The target is a helix-turn-helix domain-containing protein from an unclassified Acinetobacter.

Target sequence: MPRIVSIHLNPVEQKQLIDLTKHAAHWRERQRAQTILWLSEGKTVAEVAKLQSRIPETIRLQRRHWQLYQFESIQEGHRSGRPSVLTIALN

Starting nanobody, numbered sequentially along the chain: QVQLVESGGGLVQPGGSLRLSCAASRSLSDFYALGWYRQAPGKERESVASHTSDGTTYYADSVKGRFTISRDNAKNTVYLQMNSLKPEDTAVYYCTTIDSATEDQSWGQGTQVTVSS

In silico complex, binder last:
């Protein structure tokens, strides 16, 4: 089946994501950046899930977060427009 | 983090039915994805059924029409109703969740389903 959704990156975004895969301090930031790069190169969700040793639903979620929040979605501690529970003092 | 506790596995004859349950320690509304995977001996783990927060439900082709995923939000429980079971459905079945905010993936302990005469 052809790819249903693709991610388009301009050259600045692409360079920044490549830098994040190599130099981001948090492994989750590196993993998220790699996901977005592979999707932008035309890999399917299933292919990326296998490469990342994750289930496809995780890859779809990362794609959705990128579509909504771009680079904020890569940063550890920022998800879906709210601070993570771990960074907020427990209410 | 979430604790997932599975139950309902067992030995059943071909053509029989089982209902698997997965009790979560948190509200199901916290999760982007709720799903069931299975792994037979010597095979890779494979998706069986999943439900995402946008209302989309997925079933593997091998189980369509026979298996149904559902949920009870009041009990924080996900179900897999398995009907018309076949020997090839024999596997350890795992419940899984994906946290909407953190992307953390969690797994239950697995429950054995064995379909044999």
């Amino acid at each position: 089946m052809p790819r249903i959704v693709s991610i388009h990156l301009n050259p600045v975004e692409q360079k920044q994501l490549i830098d994040l895969t190599k130099h981001a301090a948090h492994w989750r930031e590196r993993q998220r950046a790699q996901t977005i790069l592979w999707l932008s190169e035309g890999k399917t969700v299933a292919e990326v899930a296998k490469l990342q040793s994750r289930i496809p639903e995780t890859i779809r979620l990362q794609r959705r977060h990128w579509q909504l929040y771009q680079f904020e979605s890569i940063q550890e501690g920022h998800r879906s427009g709210r601070p993570s529970v771990l960074t907020i003092a427990l209410n | 983090q979430v604790q997932l506790v599975e139950s309902g596995g067992g030995l059943v004859q071909p053509g029989g039915s089982l209902r698997l349950s997965c009790a979560a320690s948190r509200s199901l509304s916290d999760f982007y994805a709720l799903g069931w995977y299975r792994q037979a001996p010597g095979k890779e783990r494979e998706s069986v059924a999943s439900h995402t927060s946008d209302g989309t439900t997925y079933y593997a082709d091998s189980v369509k029409g026979r298996f149904t995923i559902s949920r009870d939000n009041a009990k924080n429980t996900v179900y897999l109703q398995m009907n018309s079971l076949k020997p090839e459905d024999t596997a350890v079945y795992y419940c899984t969740t994906i946290d909407s905010a953190t992307e953390d993936q969690s797994w239950g302990q697995g429950t054995q389903v064995t379909v044999s005469s």

All structures and binding outcomes here are computed predictions, not measurements.

## Trial 1: D99->Y

Does D99->Y, in the binder's CDR3 loop, improve binding? No, it is a predicted regression. Neither design can be placed reliably on the target, so contacts cannot explain why. The starting design remains the current lead.

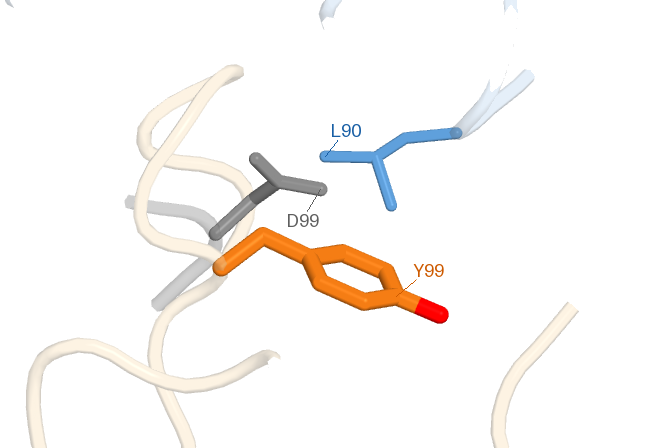
D99->Y near target L90, with the old side chain gray, the new one orange and target residues blue. Here and below, any dashes link polar atoms that lie close in one sampled model; the description keeps to bonds found in a majority of the models.

## Trial 2: Y32->R

Does the nanobody bind better with Y32->R in CDR1? No, it is predicted to bind worse. An aromatic ring gives way to a flexible, positively charged side chain, but with no dependable pose for either design, the cause is unclear.

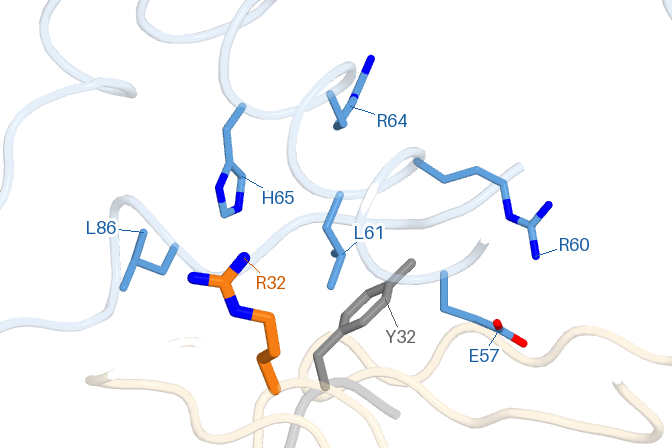
Y32->R with target E57, R60, L61 and R64.

## Trial 3: D104->W

Is D104->W in CDR3 a help, a hindrance, or neither? A predicted hindrance. It trades a small acid for a bulky aromatic group, though the binder's placement is again too uncertain to supply a reason.

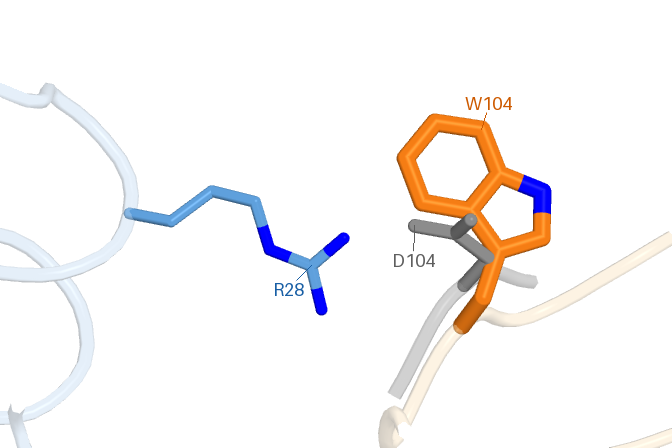
D104->W with target R28.

## Trial 4: A101->L

What does A101->L in CDR3 do to binding? It enhances predicted binding. The binder now adopts a credible pose, with its L101 resting against target L86. The larger nonpolar side chain plausibly helps by burying hydrophobic surface. This variant becomes the current lead.

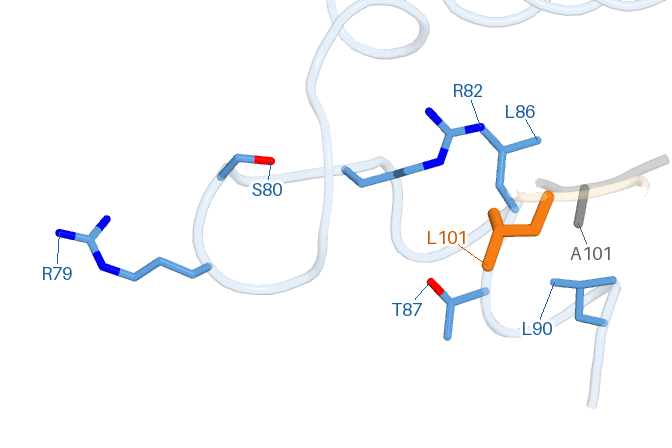
A101->L with target R82, L86, T87 and L90.

## Trial 5: Q105->E

Does Q105->E in CDR3 damage binding? It doesn't; predicted binding improves greatly. Binder Q105 touches target I55 and hydrogen-bonds to its backbone. E105 keeps both contacts, adds packing against target R54 and T58, and hydrogen-bonds to T58.

Glutamate has nearly the shape of glutamine, but it is a stronger hydrogen-bond acceptor, and its negative charge probably suits this arginine-rich surface. The substitution joins A101->L in the current lead.

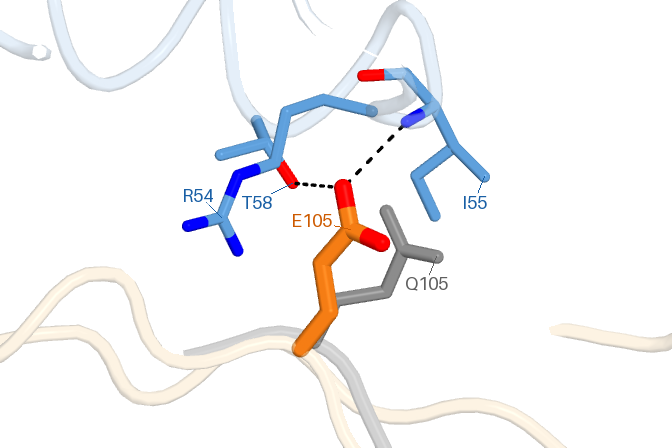
Q105->E with target R54, I55 and T58.

## Trial 6: D104->P

How does D104->P stack up against the current lead? Far behind it in predicted binding. Binder D104 forms a salt bridge with target R28, whereas the proline variant has no reliable pose at all. Proline removes the charge and restricts the loop's backbone, and either could be responsible.

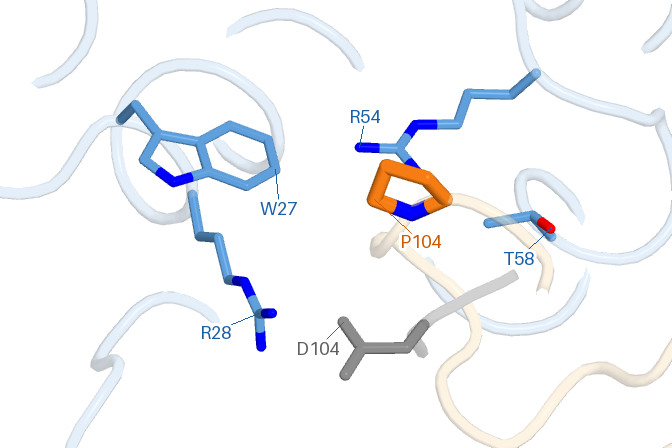
D104->P laid onto the earlier design's pose, with target W27, R28, R54 and T58.

## Trial 7: E103->A

Is E103->A in CDR3 an improvement? No, predicted binding declines. Binder E103 forms a salt bridge with target R32, lies against L61, Q62 and H65, and hydrogen-bonds to the last two. Alanine, short and nonpolar, keeps only the L61 contact.

Elsewhere, binder Y32, A33 and S50 lose their contacts with target E57. Binder D104 pairs with target R32 and binder T96 meets target I55, but apparently these gains do not cover the losses.

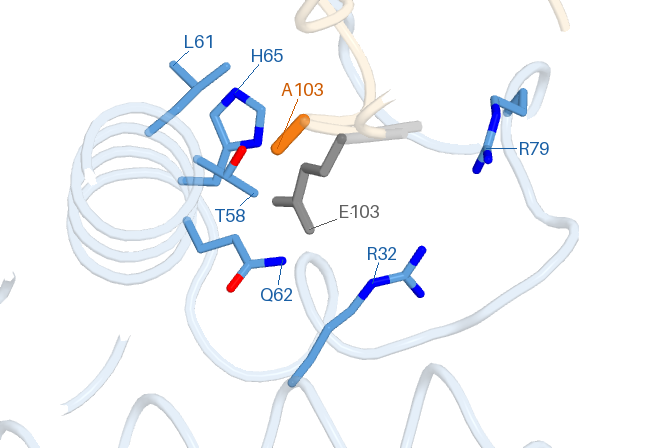
E103->A with target R32, L61, Q62 and H65.

## Trial 8: E103->T

Does the nanobody bind better with E103->T? No, predicted binding is about the same. Threonine still touches target L61 and Q62 and hydrogen-bonds to Q62, but gives up R32 and H65. Binder Y32 and A33 also lose touch with target E57.

The salt bridge therefore seems dispensable when a compact polar side chain fits here. The current lead keeps E103.

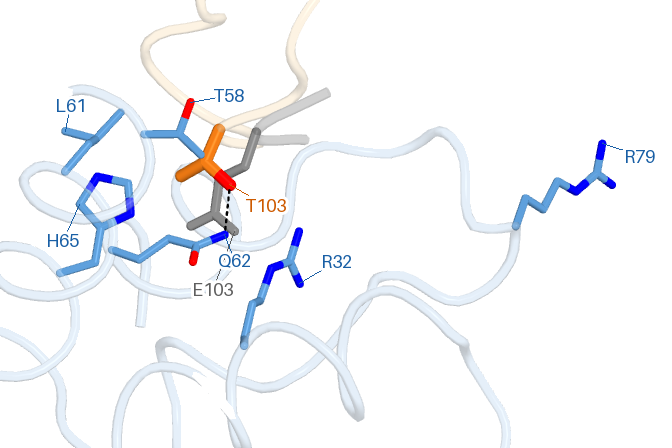
E103->T with target R32, L61, Q62 and H65.

## Trial 9: E103->W

Does E103->W help, hinder, or do neither? It is a large predicted hindrance. Tryptophan contacts target R32, L61, Q62, H65 and S73, and its backbone hydrogen-bonds to R54, but glutamate's salt bridge and hydrogen bonds are gone.

The binder shifts, pairing its D54 with target R64 while its Y32 and A33 leave target E57. The ring system is probably too large to fit without disturbing the rest of the interface.

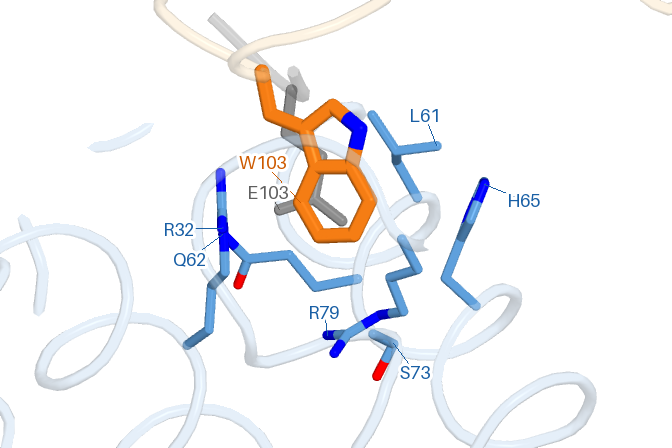
E103->W with target R32, L61, Q62, H65 and S73.

## Trial 10: E103->Y

What effect does E103->Y have? It severely impairs predicted binding. Tyrosine sits against target R32, L61, Q62 and H65, hydrogen-bonding to H65 and, through its backbone, to R54. The R32 salt bridge and Q62 hydrogen bond disappear.

The pose moves again: binder L101 meets target R79 and binder T102 meets target R28, but binder A33 leaves target E57. Binder R26 also approaches target R79, a like charge. As with tryptophan, bulk is the likely problem.

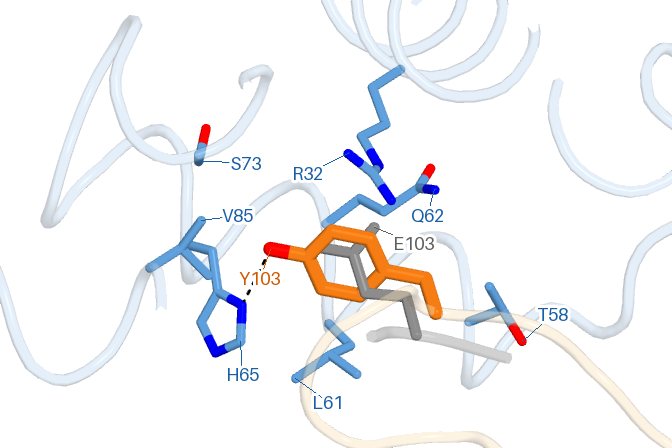
E103->Y with target R32, L61, Q62 and H65.

## Trial 11: Y32->L

Does Y32->L damage binding? It does; predicted binding suffers badly. Binder Y32 rests on target E57 and L61, whereas leucine touches H65 instead, in an altered pose.

Binder A33 and S50 lose target E57, and binder E103 loses target L61. New contacts from binder D54, I98 and T102 to target R64, L61 and R28, respectively, do not compensate. The tyrosine ring may help seat the binder against this target helix.

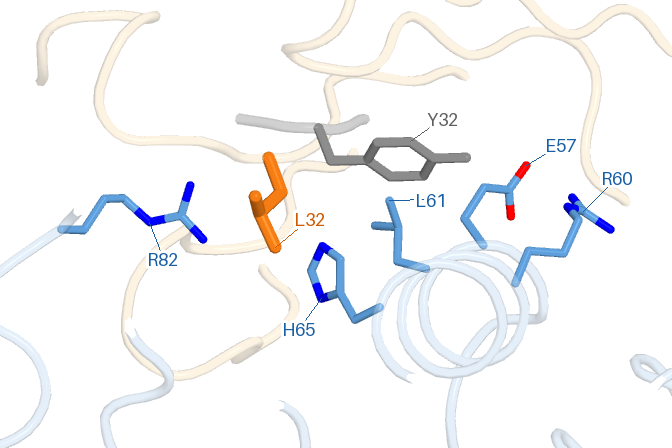
Y32->L with target E57, L61 and H65.

## Trial 12: E103->Q

Where does E103->Q stand against the current lead? Behind it in predicted binding. Glutamine keeps the hydrogen bonds to target Q62 and H65, but the R32 salt bridge becomes a hydrogen bond and packing against H65 is lost. The binder repositions, its T102 reaching target R28 as its Y32 and A33 leave target E57.

Lost charge cannot be the whole reason, since neutral threonine is tolerated. The change of pose may contribute.

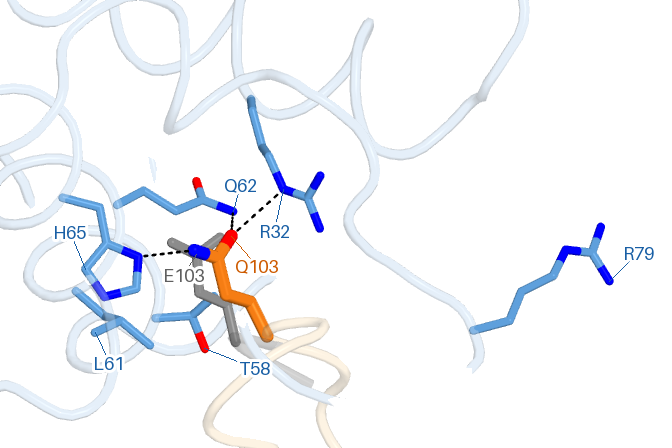
E103->Q with target R32, L61, Q62 and H65.

## Trial 13: S100->E

Does S100->E in CDR3 represent an improvement? Yes, predicted binding improves. Binder S100 offers only a backbone hydrogen bond to target H65. Glutamate preserves it and reaches target R64 to form a salt bridge.

The gain probably comes from giving this side chain a contact of its own. E100 joins L101 and E105 in the current lead.

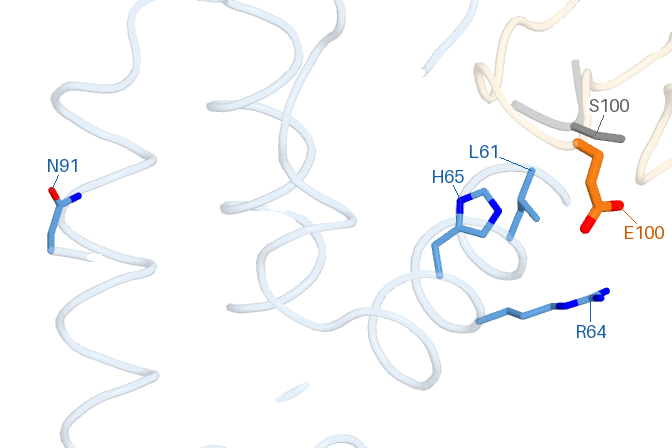
S100->E with target L61, R64 and H65.

## Trial 14: D104->E

Is binding better with D104->E? No, it is predicted to be about the same. The salt bridge to target R28 dwindles to a glancing contact, and binder T102 loses its backbone hydrogen bond to the same arginine.

Given the results with tryptophan and proline, a negative charge here may matter more than an exact pairing. The current lead keeps D104.

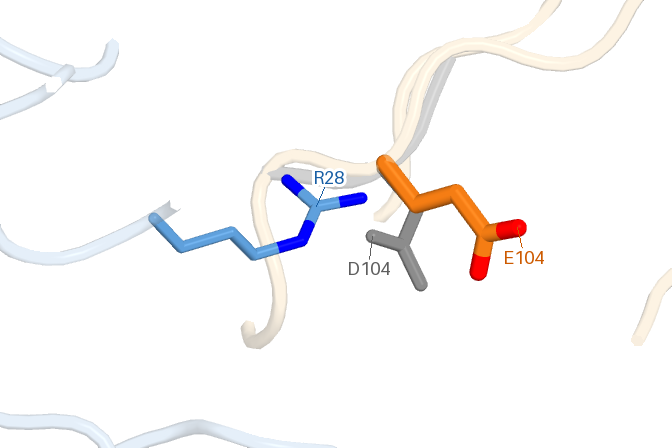
D104->E with target R28.

## Trial 15: Y32->V

What is the verdict on Y32->V: help, hindrance, or neither? A major hindrance to predicted binding. Valine retains tyrosine's contact with target L61 but not with E57. Two backbone hydrogen bonds also vanish, from binder E100 to target H65 and from binder T102 to target R28.

Arginine, leucine and valine all fall short here, which suggests that tyrosine's broad, flat side chain is hard to replace.

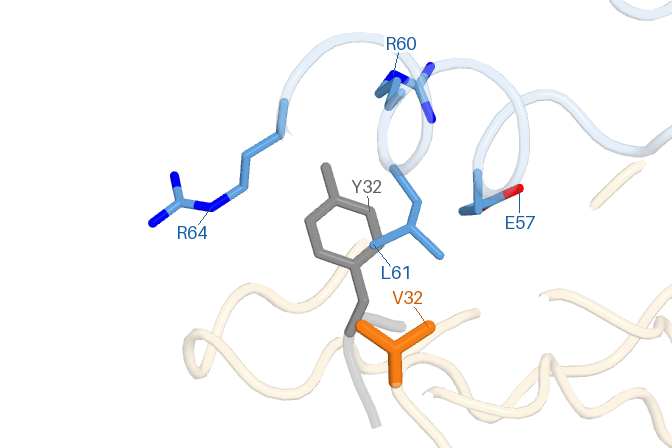
Y32->V with target E57, R60, L61 and R64.

## Trial 16: T102->W

How does T102->W in CDR3 affect binding? It impairs binding in the prediction. Binder T102 makes backbone hydrogen bonds to target R28 and R32, and tryptophan keeps only the second. Binder E100 gains contact with target L90 but loses its backbone bond to target H65. The larger side chain may nudge the loop out of position.

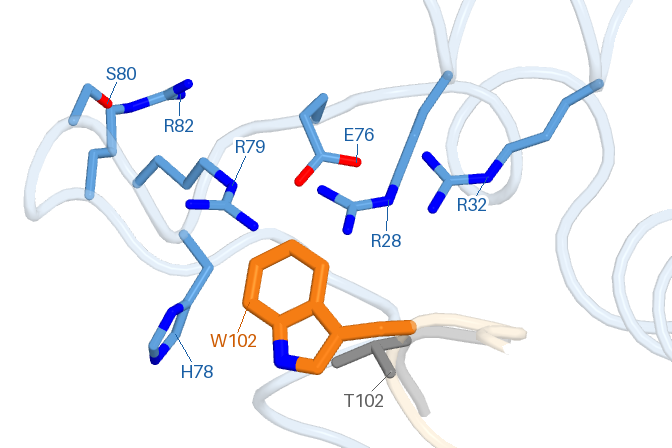
T102->W with target R28, R32, R79 and R82.

## Trial 17: E100->Y

Does E100->Y harm binding? It doesn't; predicted binding holds roughly steady. Tyrosine keeps the backbone hydrogen bond to target H65 and exchanges the R64 salt bridge for packing against target L61. One kind of side-chain contact seems able to stand in for the other. The current lead keeps E100.

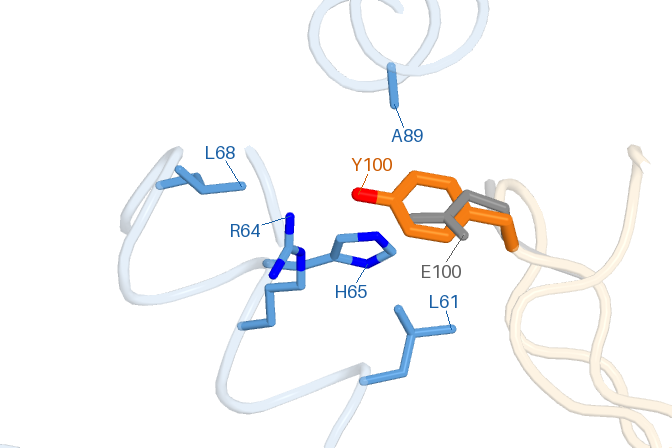
E100->Y with target L61, R64 and H65.

## What the target wants

The best design overall comes from trial 13 and carries S100->E, A101->L and Q105->E. It is predicted to bind far better than the start, although confidence in its modelled interface is only moderate.

Final sequence: QVQLVESGGGLVQPGGSLRLSCAASRSLSDFYALGWYRQAPGKERESVASHTSDGTTYYADSVKGRFTISRDNAKNTVYLQMNSLKPEDTAVYYCTTIDELTEDESWGQGTQVTVSS

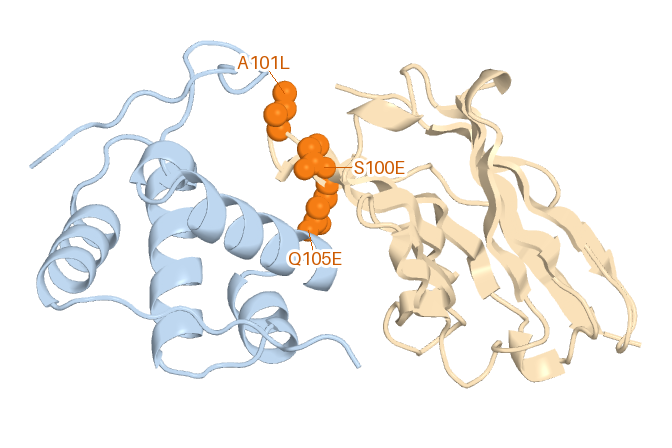
The final complex, with the target pale blue, the binder pale orange and the side chains that differ from the start as orange spheres.

The predictions favor an acidic CDR3 facing the target's arginines. Binder E105, the source of the one large gain, hydrogen-bonds to target T58 and the I55 backbone beside R54. Binder E103 pairs with target R32 and, in the final model, R82, although threonine does about as well. Binder D104 pairs with target R28, and either acid is acceptable there. Position 100 appears to benefit from a side chain that reaches the target, whether glutamate or tyrosine.

Leucine is favored over alanine at binder position 101. Its contact in the final model is a backbone hydrogen bond to target R82 rather than packing against L86, so the hydrophobic explanation remains tentative.

Outside CDR3, the predictions favor keeping binder Y32 against target E57 and L61. Binder Y37, I98 and W107 cover target I55, while binder Y37 and S50 hydrogen-bond to target E57, though no trial tests these four positions.

The changes to avoid are arginine or aliphatic side chains at binder position 32, tryptophan at 102, large aromatics, alanine or glutamine at 103, and proline or tryptophan at 104. Several of these create new contacts yet lower predicted binding, so judge each substitution by what happens across the whole interface.